A binder for this site had to cover exposed hydrophobic side chains without stranding the polar groups among them, since burying a backbone amide without a hydrogen-bond partner is costly. The target was an Asp23/Gls24 family envelope stress response protein from the Terrabacteria group, and the binder was a nanobody. All structures and outcomes here were predicted by computer, not measured.

Target sequence: MAEYIVVEKNNELGRIAVNKSVITSIVELSIQEVENAIVIPSTRLKKTTTAKVEKGELSVYIEMNLKFGANVNATCELVQNKVYENLQFMTGLKPKEIMITVVNFEN

Starting nanobody, numbered sequentially rather than by an antibody scheme: QVQLVESGGGLVQPRGSLRLSCAASGFTVNDAVMSWYRQAPGKEREMVSTISKGGDKTNYSDSVKGRFTISRDNAKNTVYLHMNSLKPEDTAVYYCNAIYGTRYPWGQGTQVTVSS

Predicted structure:
Amino acid sequence: MAEYIVVEKNNELGRIAVNKSVITSIVELSIQEVENAIVIPSTRLKKTTTAKVEKGELSVYIEMNLKFGANVNATCELVQNKVYENLQFMTGLKPKEIMITVVNFEN
Amino acid sequence: QVQLVESGGGLVQPRGSLRLSCAASGFTVNDAVMSWYRQAPGKEREMVSTISKGGDKTNYSDSVKGRFTISRDNAKNTVYLHMNSLKPEDTAVYYCNAIYGTRYPWGQGTQVTVSS
Repeated sequence: MAEYIVVEKNNELGRIAVNKSVITSIVELSIQEVENAIVIPSTRLKKTTTAKVEKGELSVYIEMNLKFGANVNATCELVQNKVYENLQFMTGLKPKEIMITVVNFEN
Repeated sequence: QVQLVESGGGLVQPRGSLRLSCAASGFTVNDAVMSWYRQAPGKEREMVSTISKGGDKTNYSDSVKGRFTISRDNAKNTVYLHMNSLKPEDTAVYYCNAIYGTRYPWGQGTQVTVSS
């Protein structure tokens, strides 16, 4: 089941929307670019990335793991920055909020 | 309010054993990633051991594997670090930490001193 986030564009050809699965892919790519951050893949039963729009403002909620011994705050901030940069670059979306939950540590 | 309180530190001889306790209030330890860290004089704080939400995964630093065991008692809302075969290099202040949603509380620390 596909869900879309409408990019707030008003033009004579219609509207431009981004599939939420694209948001998930960009988030997973961004996590992979950050040392010590580990993707938890989304499955049909459990989504580890959620995107919501309220009053025209995008919020992204991310579950991920960290390598054992990683600096939690520093790594999470790097992921937030990378997700923001990649979302803006690839889709033009500017999230208001990127919330990260660390679920576990891995070796 | 969310709080962690460590106890059980002390002076112990090499090859001795000690059990540290981390009592939590304001949240259920089973719903958090619980960790033990330590900081020796002049060194940075380092991660020692973690136990996952639900307790199905544990991790240990290489320096403590086989000697330390992290465990959880949900009825007492407490996490333990069982330390065996203690060495002088284990001397440090030991801190309990939780990752509970977006909250990252720390305890005050408990001193462990292993003297030869």

In the starting model, nanobody residues Val33, Met47, Thr50, Asn59, Ser61 and Ile99 gathered around a patch containing the target's Phe68, Val72, Val102, Val103 and Phe105. Each step mutated the nanobody and was compared with the working design, the best so far.

## Step 1: Position 52

Ser52Leu was strongly disfavored by the calculation. The CDR2 serine had only grazed the target's Asn104, yet leucine left no reliable binding pose. Probably there was too little room beside that polar residue for a branched hydrocarbon.

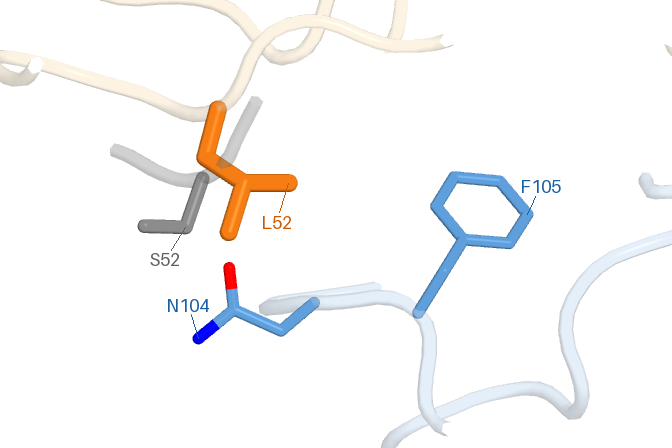
Ser52Leu near the target's Asn104 and Phe105, with the old side chain gray, the new one orange and target residues blue. Here and below, any dashes link polar atoms that lie close in one sampled model; the description keeps to bonds found in a majority of the models.

## Step 2: Positions 52, 59 and 102

Ser52Phe, Asn59Phe and Thr102Val together were heavily disfavored, with no convincing complex. Asn59 in CDR2 had hydrogen-bonded to the target's Asn107 and Phe105 backbone, which phenylalanine cannot do, while Thr102 in CDR3 had made only glancing contact. After step 1, bulk at 52 was also a suspect.

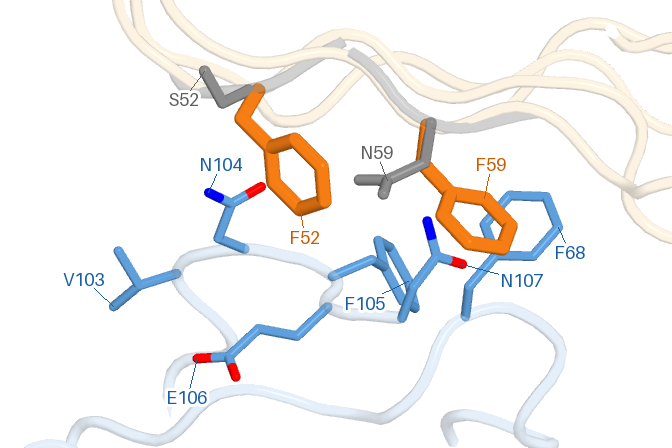
Asn59Phe and Ser52Phe overlaid on the earlier pose, near the target's Phe68 and Val103 through Asn107.

## Step 3: Positions 59 and 104

The calculation disfavored Asn59Phe with Tyr104Met. Phe59 lay against the target's Phe68, Phe105, Glu106 and Asn107, but both hydrogen bonds vanished, as did the contact between binder Ser61 and target Phe68. In CDR3, Met104 still touched the target's Val72. Extra packing apparently did not repay the lost polar bonds, although the methionine may have contributed.

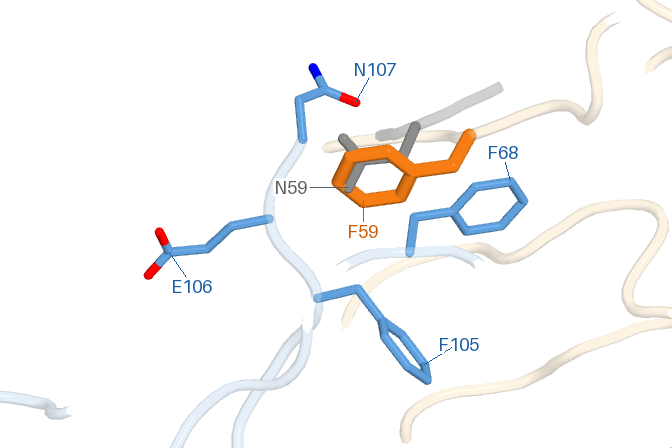
Asn59Phe beside the target's Phe68, Phe105, Glu106 and Asn107.

## Step 4: Positions 59 and 104

Pairing Asn59Ile with Tyr104Trp was strongly disfavored. Isoleucine removed the hydrogen-bonding amide, and tryptophan enlarged the ring that had rested on the target's Val72. Without a dependable pose, their effects could not be separated.

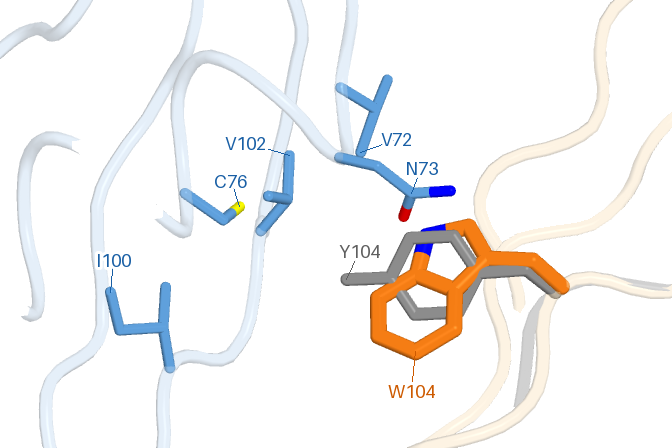
Tyr104Trp superimposed on the earlier pose, near the target's Val72, Asn73 and Cys76.

## Step 5: Positions 33, 50 and 53

Val33Thr, Thr50Tyr and Lys53Tyr were sharply disfavored as a set, and the model could not place the binder with confidence. Threonine added polarity where CDR1 had met the target's Val103 and Phe105, while Tyr50 in CDR2 may have crowded the target's Phe68 and Phe105. Lys53 had only skimmed the surface.

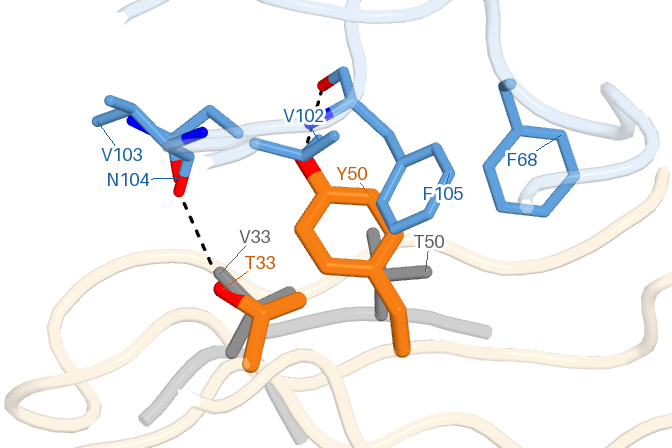
Val33Thr and Thr50Tyr near the target's Phe68, Val103 and Phe105.

## Step 6: Positions 33, 52 and 59

Combining Val33Ile, Ser52Tyr and Asn59Phe was strongly disfavored by the calculation. No credible pose emerged, as with the other large residues at 52. Phe59 had retained a pose in step 3, making crowding near the target's Asn104 the likelier cause.

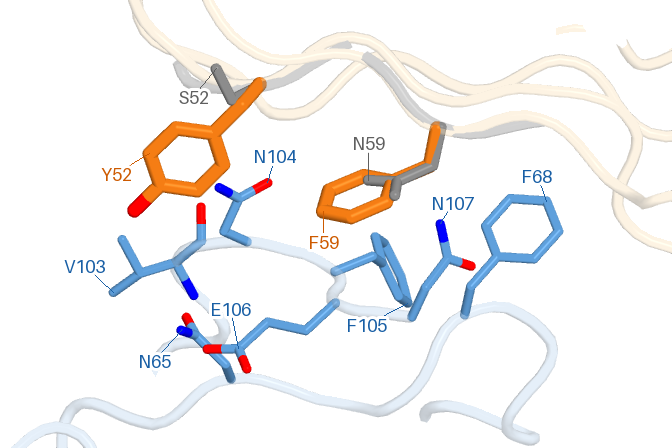
Asn59Phe and Ser52Tyr laid over the earlier pose, beside the target's Phe68, Asn104, Phe105 and Asn107.

## Step 7: Position 53

The calculation was indifferent to Lys53Arg. Arginine kept the positive charge in CDR2 and leaned more fully on the target's Val103, but that brought no clear gain. The starting sequence remained the working design.

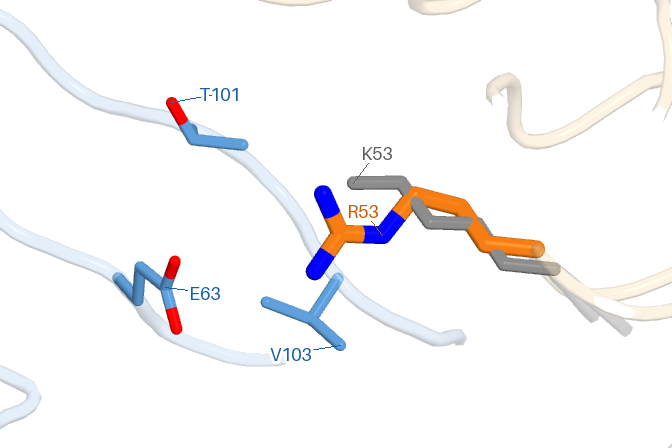
Lys53Arg with the target's Glu63, Thr101 and Val103.

## Step 8: Positions 33 and 53

Val33Ile with Lys53Arg was favored and became the working design. Ile33 contacted the target's Val102 and Phe105, where valine had met Val103 and Phe105. Arg53 now hydrogen-bonded to the backbone of the target's Val102 and Val103, and binder Tyr104 reached target Asn73. Since arginine alone had been neutral, isoleucine seemingly adjusted the fit so that the guanidinium could find those backbone groups.

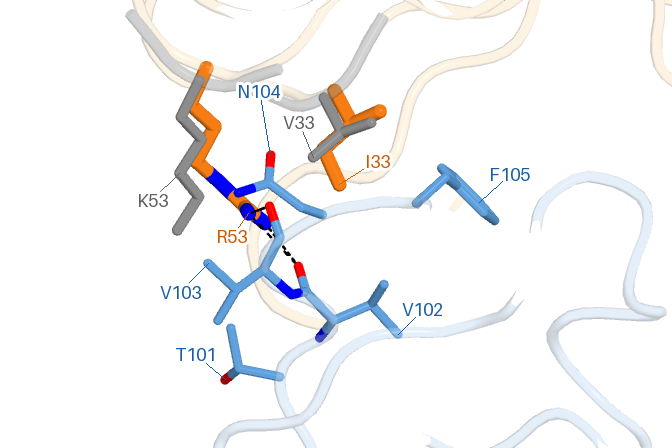
Val33Ile and Lys53Arg along the target's Thr101 through Phe105.

## Step 9: Position 104

Tyr104Phe was neither favored nor disfavored, and was not kept. The ring stayed on the target's Val72 but lost touch with Asn73, suggesting that the hydroxyl contributed little in this pose.

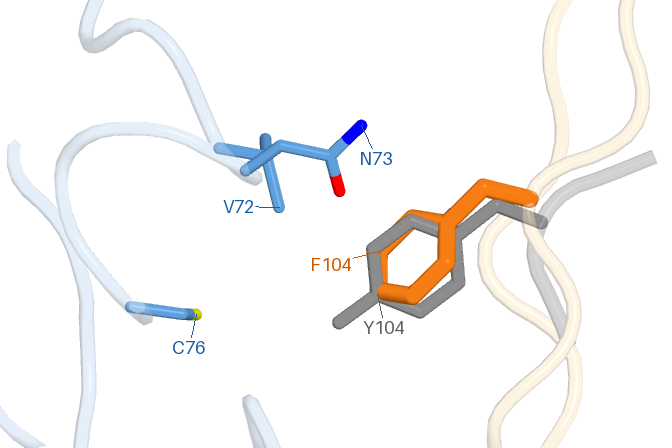
Tyr104Phe beside the target's Val72, Asn73 and Cys76.

## Step 10: Positions 33 and 103

Ile33Val plus Arg103Leu was disfavored. The shorter Val33 lost the target's Val102, and both Arg53's bond to that residue and Tyr104's contact with target Asn73 disappeared. CDR3 position 103 made no persistent contact with either side chain, so undoing the isoleucine was the more plausible cause.

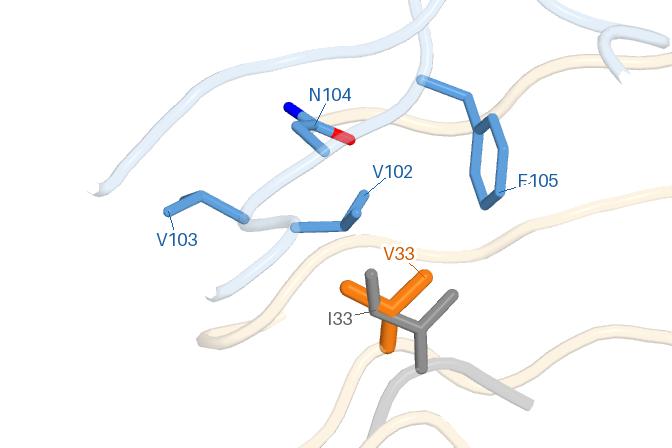
Ile33Val facing the target's Val102 through Phe105.

## Step 11: Positions 53, 59 and 99

The calculation strongly disfavored Arg53Tyr, Asn59Gly and Ile99Pro together, finding no trustworthy pose. Two hydrogen-bonding side chains were replaced at once, along with the CDR3 isoleucine that had packed against the target's Val72, Val102 and Phe105. Any of these losses could have mattered.

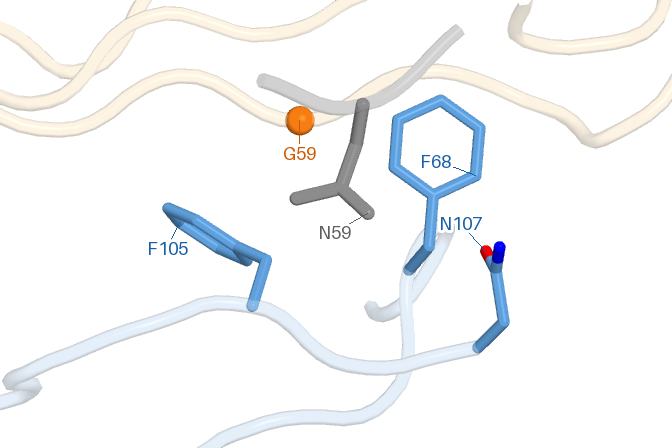
Asn59Gly near the target's Phe68, Phe105 and Asn107.

## Step 12: Positions 52 and 53

Ser52Gly with Arg53Ala was disfavored. Both small residues merely brushed the target's Asn104, and arginine's bonds to the target backbone were gone. Their loss probably outweighed a new contact between binder Ile33 and target Val103, though glycine may also have loosened CDR2.

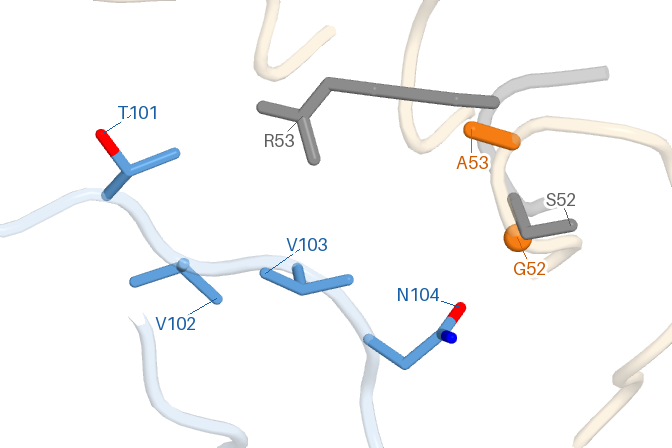
Arg53Ala and Ser52Gly beside the target's Thr101 through Asn104.

## Step 13: Position 102

Thr102Tyr was favored by the calculation and joined Ile33 and Arg53 in the working design. Threonine had hardly reached the target's Met99, whereas tyrosine packed against both Met99 and Ile100. The broad ring presumably covered hydrophobic strand surface that had been left exposed.

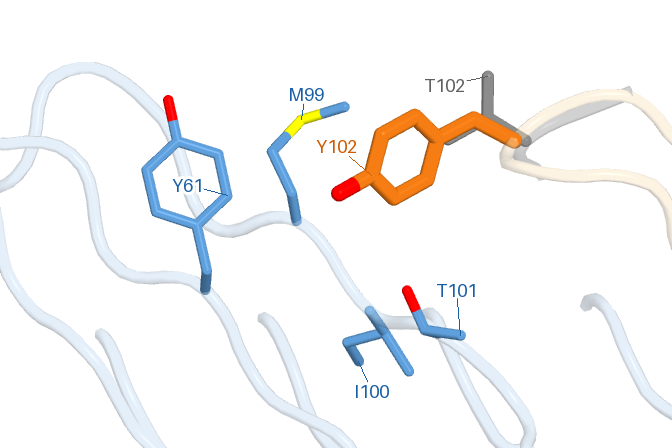
Thr102Tyr with the target's Tyr61, Met99, Ile100 and Thr101.

## Step 14: Position 57

Lys57Arg left the calculation essentially unmoved and was dropped. This CDR2 position traded a hydrogen bond to the target's Phe105 backbone for packing against Asn104, apparently an even exchange.

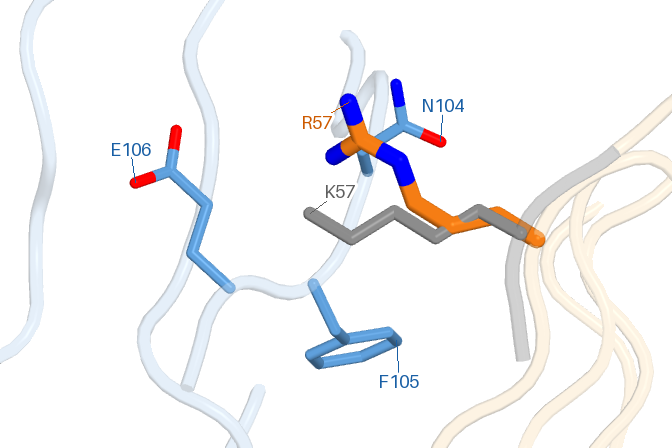
Lys57Arg near the target's Asn104, Phe105 and Glu106.

## Step 15: Positions 53, 99 and 102

Arg53Trp, Ile99Met and Tyr102Ile were heavily disfavored in combination. Trp53 rested on the target's Thr101 without arginine's backbone bonds, and Ile102 kept the target's Met99 but lost Ile100. Met99 of the binder preserved isoleucine's partners, so the visible losses lay at the other two positions, though none was tested alone.

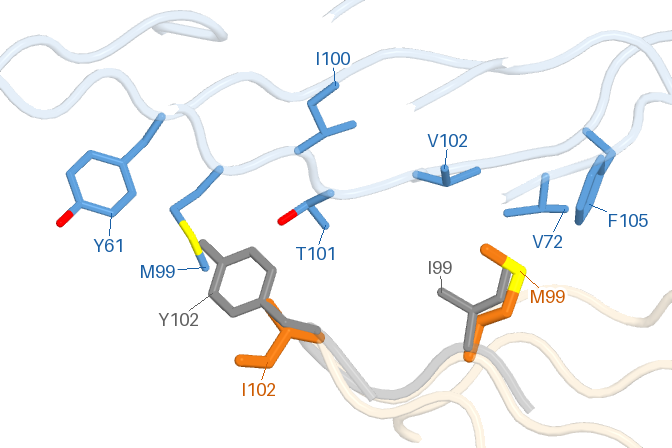
Ile99Met and Tyr102Ile with the target's Val72, Met99, Ile100, Val102 and Phe105.

## Step 16: Position 99

On its own, Ile99Thr was strongly disfavored. Isoleucine had bridged the target's Val72, Val102 and Phe105, but threonine reached only Val102. A shorter, polar side chain likely left this hydrophobic pocket underfilled.

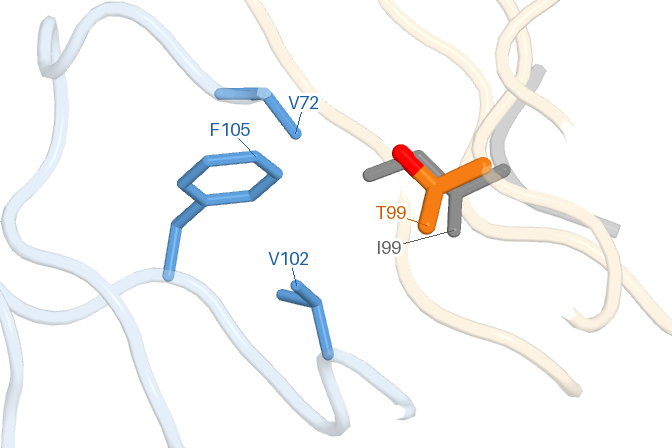
Ile99Thr among the target's Val72, Val102 and Phe105.

## Step 17: Positions 33, 102 and 104

The calculation favored Ile33Ala, Tyr102Thr and Tyr104Phe together, and this became the working design. The pose shifted. Ala33 formed a backbone-to-backbone hydrogen bond with the target's Val102 and packed against Val102, Val103 and Phe105.

Phe104 moved from the target's Val72 to Cys76, Glu77, Gln80 and Ile100, with its backbone bonded to Asn73. Thr102 touched the target's Glu97 and Met99 and bonded through its backbone to Gln80, while framework Tyr37 took up target Val72. Arg53 and Lys57 gave up their earlier bonds to the target backbone, and Arg53 approached the target's like-charged Lys46.

This sequence differed from the neutral step 9 variant only by Ala33, so alanine made the difference in that background. Its small size probably let the two backbones close in, whereas isoleucine had suited the earlier pose.

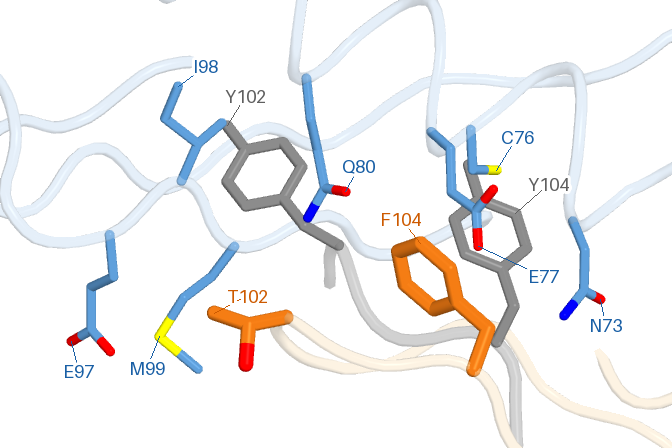
Tyr104Phe and Tyr102Thr, with the old binder laid onto the new pose, near the target's Asn73, Cys76, Glu77, Gln80, Glu97 and Met99.

## Step 18: Position 35

Ser35Asn was sharply disfavored. Both CDR1 side chains touched the target's Phe105, but with asparagine, binder Ala33 lost its backbone bond and its packing with the target's Val102 and Val103. The larger amide may have propped the surfaces apart.

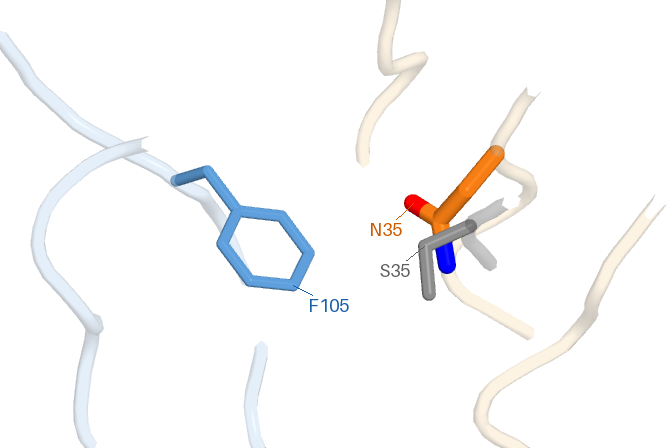
Ser35Asn against the target's Phe105.

## What the target wants

The best design overall came from step 17 and carried Val33Ala, Lys53Arg and Tyr104Phe. The calculation strongly favored it over the start and modelled its interface confidently.

Final nanobody: QVQLVESGGGLVQPRGSLRLSCAASGFTVNDAAMSWYRQAPGKEREMVSTISRGGDKTNYSDSVKGRFTISRDNAKNTVYLHMNSLKPEDTAVYYCNAIYGTRFPWGQGTQVTVSS

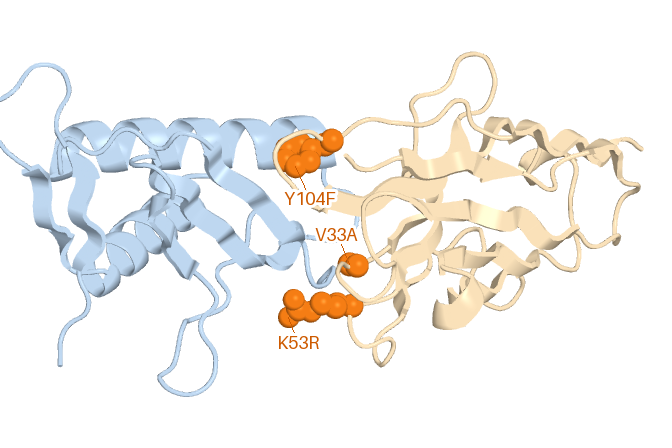
The whole final complex, with the target pale blue, the binder pale orange and side chains that differ from the start as orange spheres.

The predictions favored close backbone pairing along the edge of the target's strand. Binder Ala33 and Ile99 bonded to target Val102, Gly101 to Ile100, and Arg53 to Val103. Small residues at binder positions 33 and 35 appeared to permit that approach, and arginine at 53 added a salt bridge to the target's Glu63.

Around those bonds, the models favored hydrophobic cover: isoleucine at 99 against the target's Val72, Cys76, Ile100 and Val102, and phenylalanine at 104 against its helix. Binder Met47 and Thr50 covered the target's Phe68 and Phe105, with Tyr37 and Trp106 on its Val72. Asn59 kept its hydrogen bonds at the rim, and although never mutated alone, every variant replacing it was disfavored.

The predictions argued against bulk at binder position 52, asparagine at 35, and a short polar residue at 99. Preferences at 33 and 102 depended on the pose: larger side chains helped in the first arrangement, but the most favored one used alanine and threonine.